Scientist: The target is a putative acyl-CoA thioester hydrolase from the Terrabacteria group: MKETRTVHLVRPGDCNHYGSLFGGTAMAWMDEAAFVAATRHARAKVVTVHADAMDFRHPVPQGSIVELVASVKAVGRSSMRLEVEMWVEPLEREERTLACRAGFVMVAVGADGRPVPNQ

The starting binder is a nanobody: QVQLQESGGGLVQPGGSLRLSCAASGFTFSRNAMYWVRQAPEKGLEWVSTIDPFGTTIYYKDSVKGRFTVSRDNAKNTLYLQMNSLKPEDAAQYYCATRLPDGIDLKDYRGQGTQVTVSS

Predicted starting complex, target first:
Amino acid sequence: MKETRTVHLVRPGDCNHYGSLFGGTAMAWMDEAAFVAATRHARAKVVTVHADAMDFRHPVPQGSIVELVASVKAVGRSSMRLEVEMWVEPLEREERTLACRAGFVMVAVGADGRPVPNQ
Amino acid sequence: QVQLQESGGGLVQPGGSLRLSCAASGFTFSRNAMYWVRQAPEKGLEWVSTIDPFGTTIYYKDSVKGRFTVSRDNAKNTLYLQMNSLKPEDAAQYYCATRLPDGIDLKDYRGQGTQVTVSS
């Protein structure tokens, strides 16, 4: 299965007052990666229909490199099921830690934005 | 058990405004996309708008674009449709809907609807 990768540097504006990546921003990055992977698969407009619970219990500090790895795991009658992994790497060390893994259900939509059966 | 309850319909003059609400329960509202659909007498169901779980991807039927605004409050499990510049052709029973995972595919759910009437 073809992987889609997106990469972000965690900047001060992405962080709460404790210097850790906002959970909402992390969720948006995960959704972005899923969106890109689904778009590349379907070559159509897509919409996220369902997202798994995402647990960001471990803080991601400012200055970390975050890589989102998205792949299509299954294609149903009307949907694509994707998995996205968020990997965190500190600037000063070459180590990667898996911080989140979540499933997404994406649906291709028509030119007018309406949900349609799998195209 | 999935429950969707629409409210906020009523009678309005052309050019008027209404705000519809949909209270949701029996599923995790914040993780699923929501829809507005409508049905006028002697017509089939017509899709109106879609909003993703995060409120970031929103689509509208062309005829309502610029006049209707869909939104959601995930803390209150509530979906909204702000309808401005209403036209007689917008008169319909409005339904809130969702599609939930069911095995490898999706199952559709909708509420009982709320009536919107536009008359001169």
């Amino acid at each position: 299965m073809k992987e889609t990768r997106t990469v972000h540097l965690v900047r001060p504006g992405d962080c709460n007052h404790y210097g850790s990546l906002f959970g909402g921003t992390a969720m948006a990055w995960m959704d972005e990666a899923a969106f890109v992977a689904a778009t590349r698969h379907a070559r159509a407009k897509v919409v996220t229909v369902h997202a798994d619970a995402m647990d960001f219990r471990h803080p991601v500090p400012q200055g970390s490199i975050v890589e989102l790895v998205a792949s299509v795991k299954a294609v149903g009658r009307s949907s694509m099921r994707l998995e996205v992994e968020m990997w965190v790497e500190p600037l000063e060390r070459e180590e990667r830690t898996l911080a989140c893994r979540a499933g997404f259900v994406m649906v291709a939509v028509g030119a007018d934005g309406r949900p349609v059966p799998n195209q | 058990q999935v429950q969707l309850q629409e409210s906020g319909g009523g009678l309005v003059q052309p050019g008027g405004s209404l705000r519809l609400s949909c209270a949701a329960s029996g599923f995790t509202f914040s993780r699923n996309a929501m829809y507005w659909v409508r049905q006028a007498p002697e017509k089939g169901l017509e899709w109106v708008s879609t909003i993703d779980p995060f409120g970031t991807t929103i689509y509208y039927k062309d005829s309502v674009k610029g006049r209707f605004t869909v939104s959601r409050d995930n803390a209150k499990n509530t979906l909204y449709l702000q309808m401005n510049s209403l036209k007689p052709e917008d008169a319909a029973q409005y339904y809130c809907a969702t599609r939930l995972p069911d095995g490898i595919d999706l199952k559709d759910y909708r509420g009982q609807g709320t009536q919107v009437t536009v008359s001169s």

Every structure and effect on binding here is a computational prediction, not a measurement.

Numbering sequentially along each chain, do the nanobody substitutions R31M, P53Q, T57K and Y59V together hurt binding?

Colleague: Yes, they hurt predicted binding badly. Originally, the binder's R31 hydrogen-bonds through its backbone to target H50 and A51, while P53, T57 and Y59 lie along the target's 45–48 stretch. The variant cannot be placed reliably, and no single substitution can be blamed.

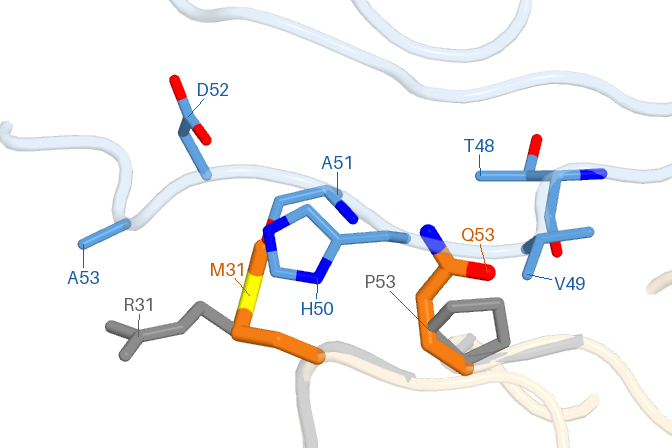
R31M and P53Q are overlaid on the earlier pose beside target T48–A53, with old side chains gray, new ones orange and target residues blue. These views use one predicted model apiece and draw its polar contacts as dashes; the description keeps to bonds found in a majority of the models.

Scientist: Will R31Q, A33E, T57L and Y59A let the binder engage the target more strongly?

Colleague: No, far less strongly in the prediction, with no dependable pose. The binder's small A33 sits against target V49, and their backbones hydrogen-bond. A larger, charged glutamate may fit poorly there, though this round doesn't isolate it.

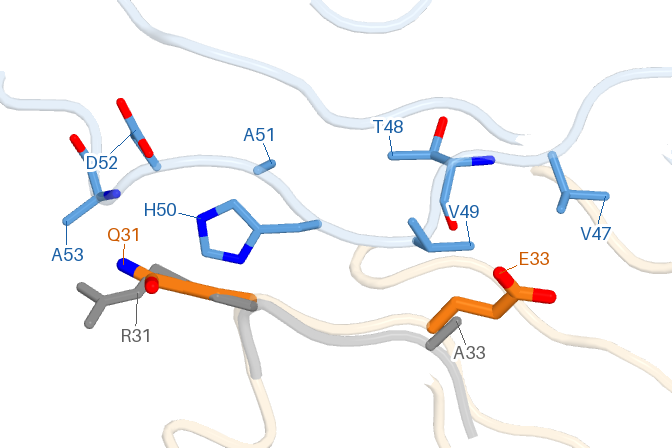
R31Q and A33E are shown with target V47–A53.

Scientist: Is the R31W, P53D, T57W and I104E variant going to bind worse?

Colleague: Yes, it is predicted to bind far worse. The binder's compact P53 and T57 rest against target T48 and V47, and its I104 only grazes target R81. Added bulk and charge could upset that fit, but the new contacts are uncertain.

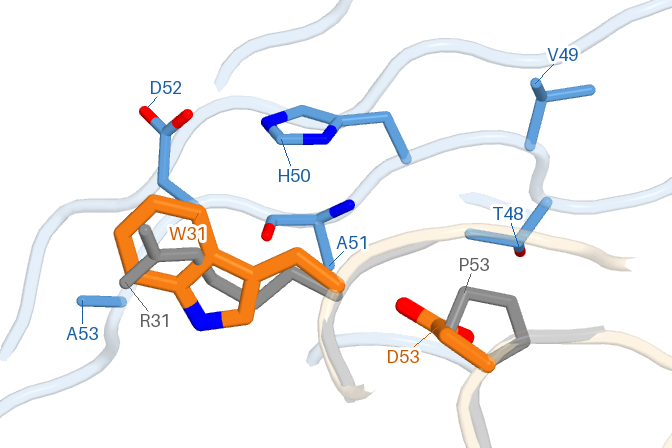
R31W and P53D are overlaid on the earlier pose beside target T48–A53.

Scientist: How does R31N, T50V, P53T and P101A compare in affinity with the current lead, still the starting design?

Colleague: Its predicted affinity falls short, and its placement is unresolved. The binder's P53 and P101 meet target T48 and H50, while its T50 is marginal. Replacing both prolines may loosen the binding loops.

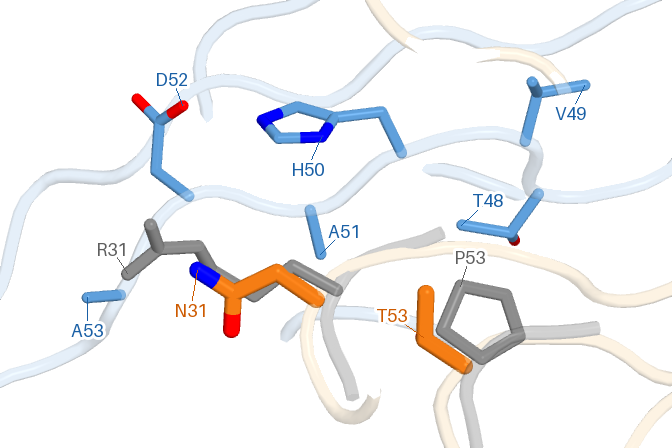
R31N and P53T appear beside target T48–A53.

Scientist: True or false: N32W alone would cost some binding.

Colleague: True, predicted binding drops. The binder's N32 hydrogen-bonds to target H50. No trustworthy pose emerges with tryptophan, which is probably too large to stand in for that small polar side chain.

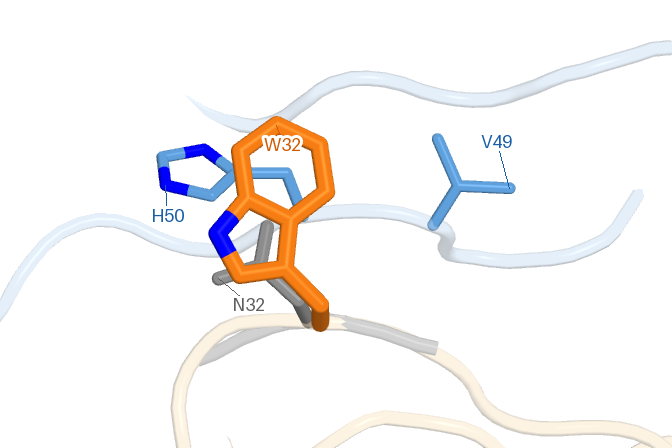
N32W is shown with target V49 and H50.

Scientist: Do R31Y, T50S, Y59Q and G103T hurt binding?

Colleague: Yes, modelled binding weakens, leaving the geometry unclear. The binder loses the Y59 ring that lies against target K45 and V47. Threonine might also restrict the backbone at binder G103, which hydrogen-bonds to target R81.

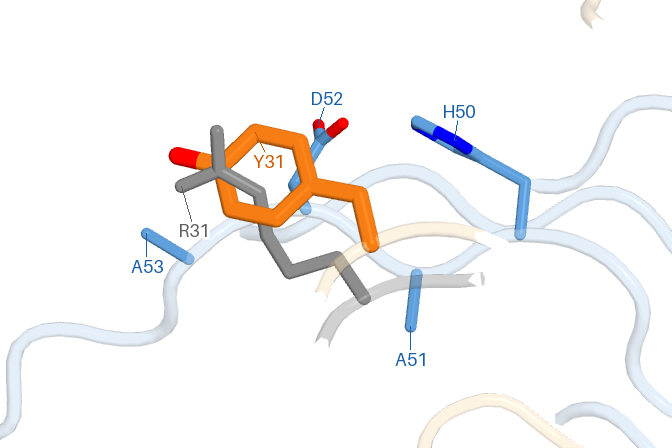
R31Y appears beside target H50–A53.

Scientist: Will A33R, T50S, T56I and L106V make it engage more strongly?

Colleague: No, less strongly, according to the prediction. The binder's A33 and L106 both touch target V49, whereas its T50 and T56 hardly reach the target. Arginine might crowd the backbone pairing at position 33, but without a reliable pose that is conjecture.

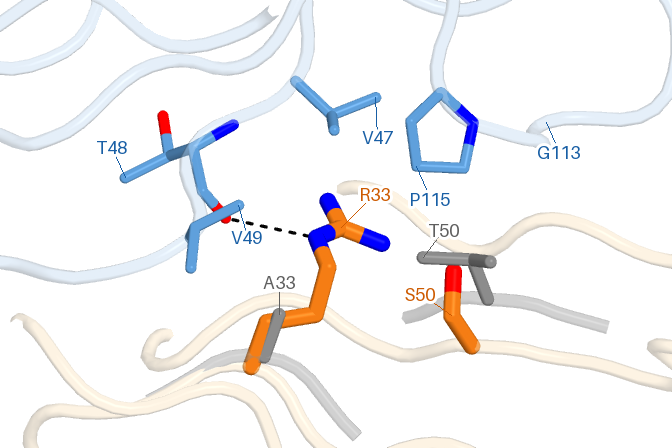
A33R and T50S are shown with target V47–V49, G113 and P115.

Scientist: Is L106V by itself going to bind worse?

Colleague: No, it is predicted to bind far better and becomes the current lead. Leucine rests against target V49, while valine only brushes target V49, V105 and V107. Elsewhere, the binder's L45 gains a backbone hydrogen bond to target R114, and its R99 and I104 meet target P115 and A74. The shorter side chain may let its neighbours settle closer. The previous round's loss presumably involves its other substitutions.

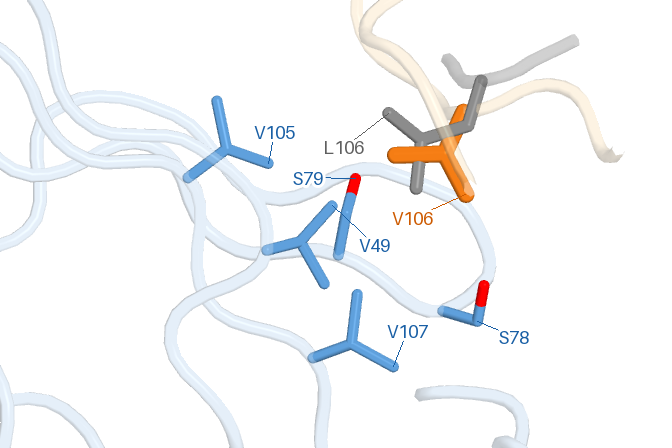
L106V appears among target V49, S79, V105 and V107.

Scientist: With V106 kept, how does adding R31K, Y59H, I104L and D105Y compare in affinity?

Colleague: It falls far short in predicted affinity, with no credible placement. In the current lead, binder I104 lies along target A74–G76, and binder D105 hydrogen-bonds to the backbone of target R77. A bulky tyrosine may disturb that loop contact, although any of these substitutions could contribute.

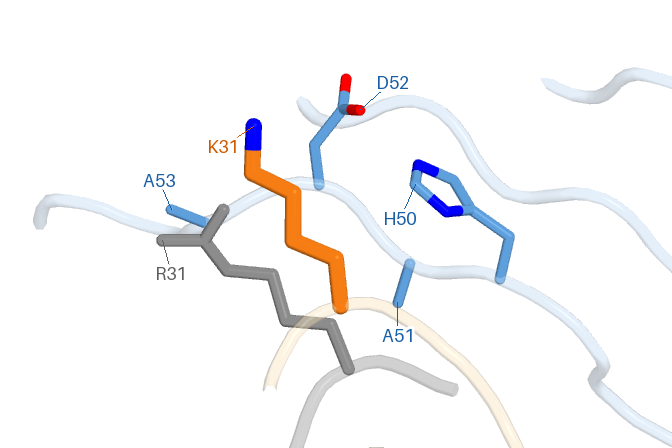
R31K is shown with target H50–A53.

Scientist: True or false: T56R, Y59D, I104V and D105E would cost some binding.

Colleague: False; predicted binding improves, and all four carry forward. The binder's R56 forms a salt bridge with target D31, which threonine scarcely reached. Its D59 trades tyrosine's packing and hydrogen bond for a salt bridge with target K45. Binder V104 loses packing but keeps its backbone bond to target S79, while binder E105 retains the bond to target R77 and touches G76 beside it. Charge pairing plausibly helps, but this round cannot apportion credit.

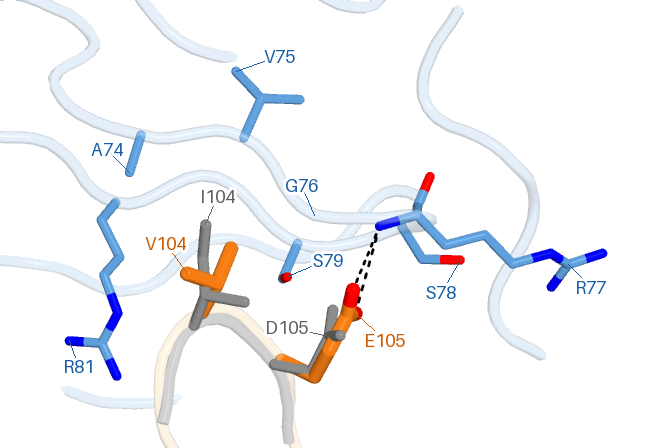
I104V and D105E appear beside target A74–S79 and R81.

Scientist: Does E105L hurt this new lead's binding?

Colleague: Yes, predicted binding falls sharply. Leucine loses the contact with target G76 and the hydrogen bond to R77's backbone, and merely skims target S79. Binder V106 also loses its packing against target V107. This loop seems to need a hydrogen-bond acceptor, which aspartate and glutamate side chains supply and leucine's cannot.

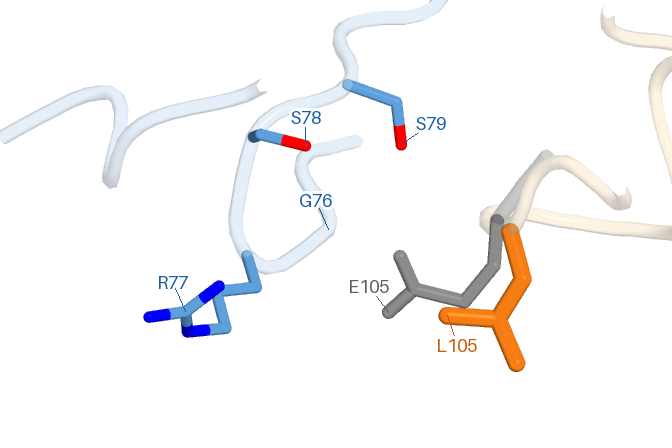
E105L is shown with target G76–S79.

Scientist: Will R99H let the binder engage more strongly?

Colleague: No, less strongly, as modelled. Arginine reaches target P115, whereas histidine only grazes target V49. New packing by binder R31 and F54 doesn't compensate, suggesting that arginine's length matters.

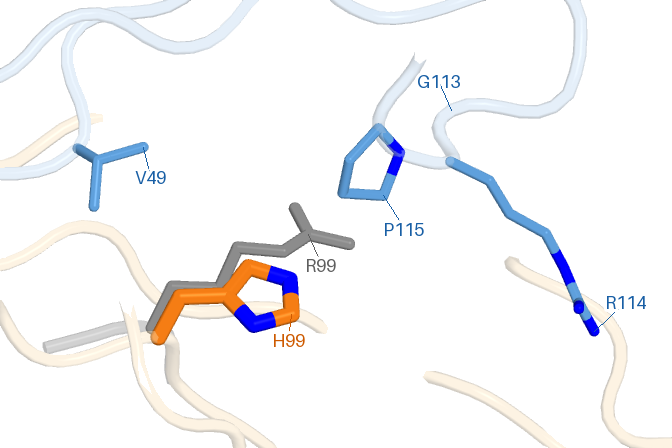
R99H appears with target V49 and G113–P115.

Scientist: Is the P53Y variant going to bind worse?

Colleague: Yes, it is expected to bind worse. Tyrosine keeps proline's contact with target T48, reaches target A51 and hydrogen-bonds to target D31. But the binder's neighbouring F54 loses its own contacts with D31 and A51. The new ring apparently displaces a more useful one.

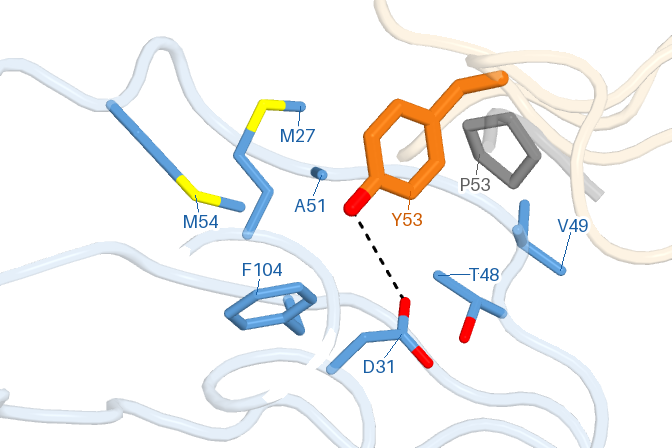
P53Y is shown among target D31, T48, A51 and F104.

Scientist: How does D52T compare with the current lead in affinity?

Colleague: It outperforms the lead in predicted affinity and replaces it. The binder's D52 sits near target D31, so neutral threonine probably relieves repulsion, despite only brushing target V47 and T48. Binder R56 gains a hydrogen bond to the backbone of target A28, and binder F54 regains target M54. The binder's R31 shifts a hydrogen bond from target H50 to A51, and its G103 loses the bond to target R81.

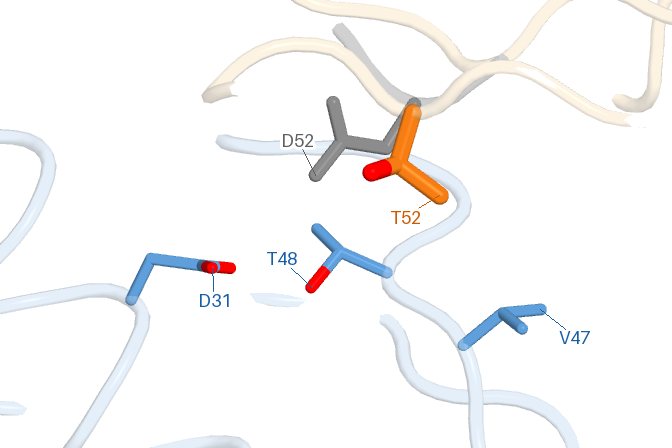
D52T appears beside target D31, V47 and T48.

Scientist: True or false: with T52 in place, R56T would cost some binding.

Colleague: True, some computed binding is lost. Threonine hydrogen-bonds to target D31, but gives up the salt bridge, the bond to target A28 and the packing against target E32 and F35. This isolates arginine's contribution, which likely draws on both charge and reach.

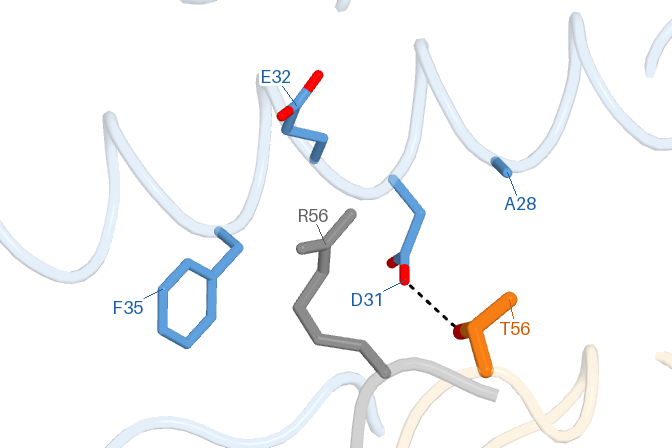
R56T is shown with target A28, D31, E32 and F35.

Scientist: Do R56T, D59Y, V104I and E105D together hurt binding?

Colleague: Yes, predicted binding suffers greatly. Restoring these starting residues removes the salt bridges to target D31 and K45, although binder Y59 lies against target K45 and V47, and binder I104 and D105 keep their hydrogen bonds. Binder R31 also loses packing against target A51 and D52. The drop exceeds that of R56T alone, suggesting that the other three positions matter as a group.

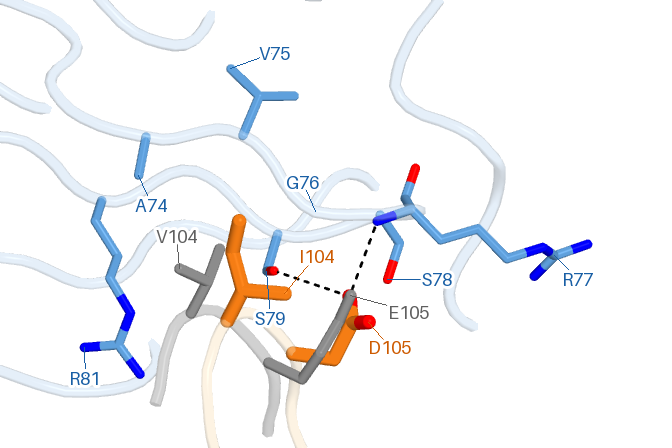
V104I and E105D appear beside target A74–S79 and R81.

Scientist: Which design is best overall?

Colleague: The one from the D52T round, which also carries T56R, Y59D, I104V, D105E and L106V. Its interface is confidently modelled, and its predicted binding is far better than the start's: QVQLQESGGGLVQPGGSLRLSCAASGFTFSRNAMYWVRQAPEKGLEWVSTITPFGRTIDYKDSVKGRFTVSRDNAKNTLYLQMNSLKPEDAAQYYCATRLPDGVEVKDYRGQGTQVTVSS

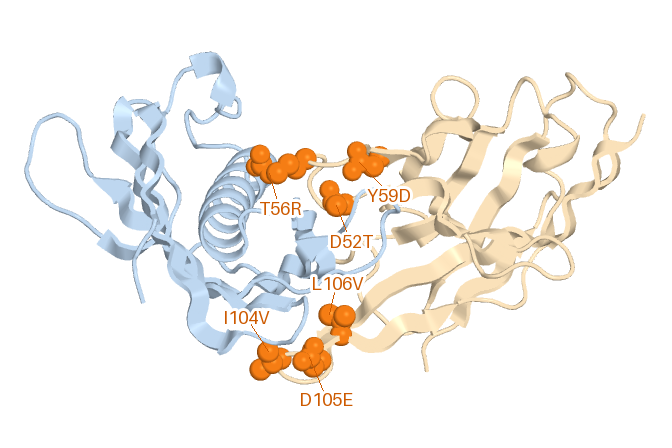
The final complex shows the target in pale blue and the binder in pale orange, with side chains that differ from the start as orange spheres.

Scientist: What does this target want from a binder?

Colleague: The predictions favor keeping binder residues 31–33 paired with the target's V49–A51 strand, with a small polar N32 and a compact A33. In the binder's CDR2, they favor proline at 53, leaving room for the F54 ring among target M27, M54 and F104. Charges should complement the target: neutral at binder 52 and a long, positive arginine at 56 near target D31, and probably an acid at binder 59 facing target K45, though that is never tested alone.

In CDR3, they favor arginine at 99 reaching target P115, an acidic hydrogen-bond acceptor at 105 for the backbone of target R77, and valine over leucine at 106. They disfavor large rings at binder 32 and 53, a negative charge at 52 and a hydrophobic side chain at 105. Every variant replacing binder R31 also fares worse, but always alongside other substitutions, so the need for arginine there remains unsettled.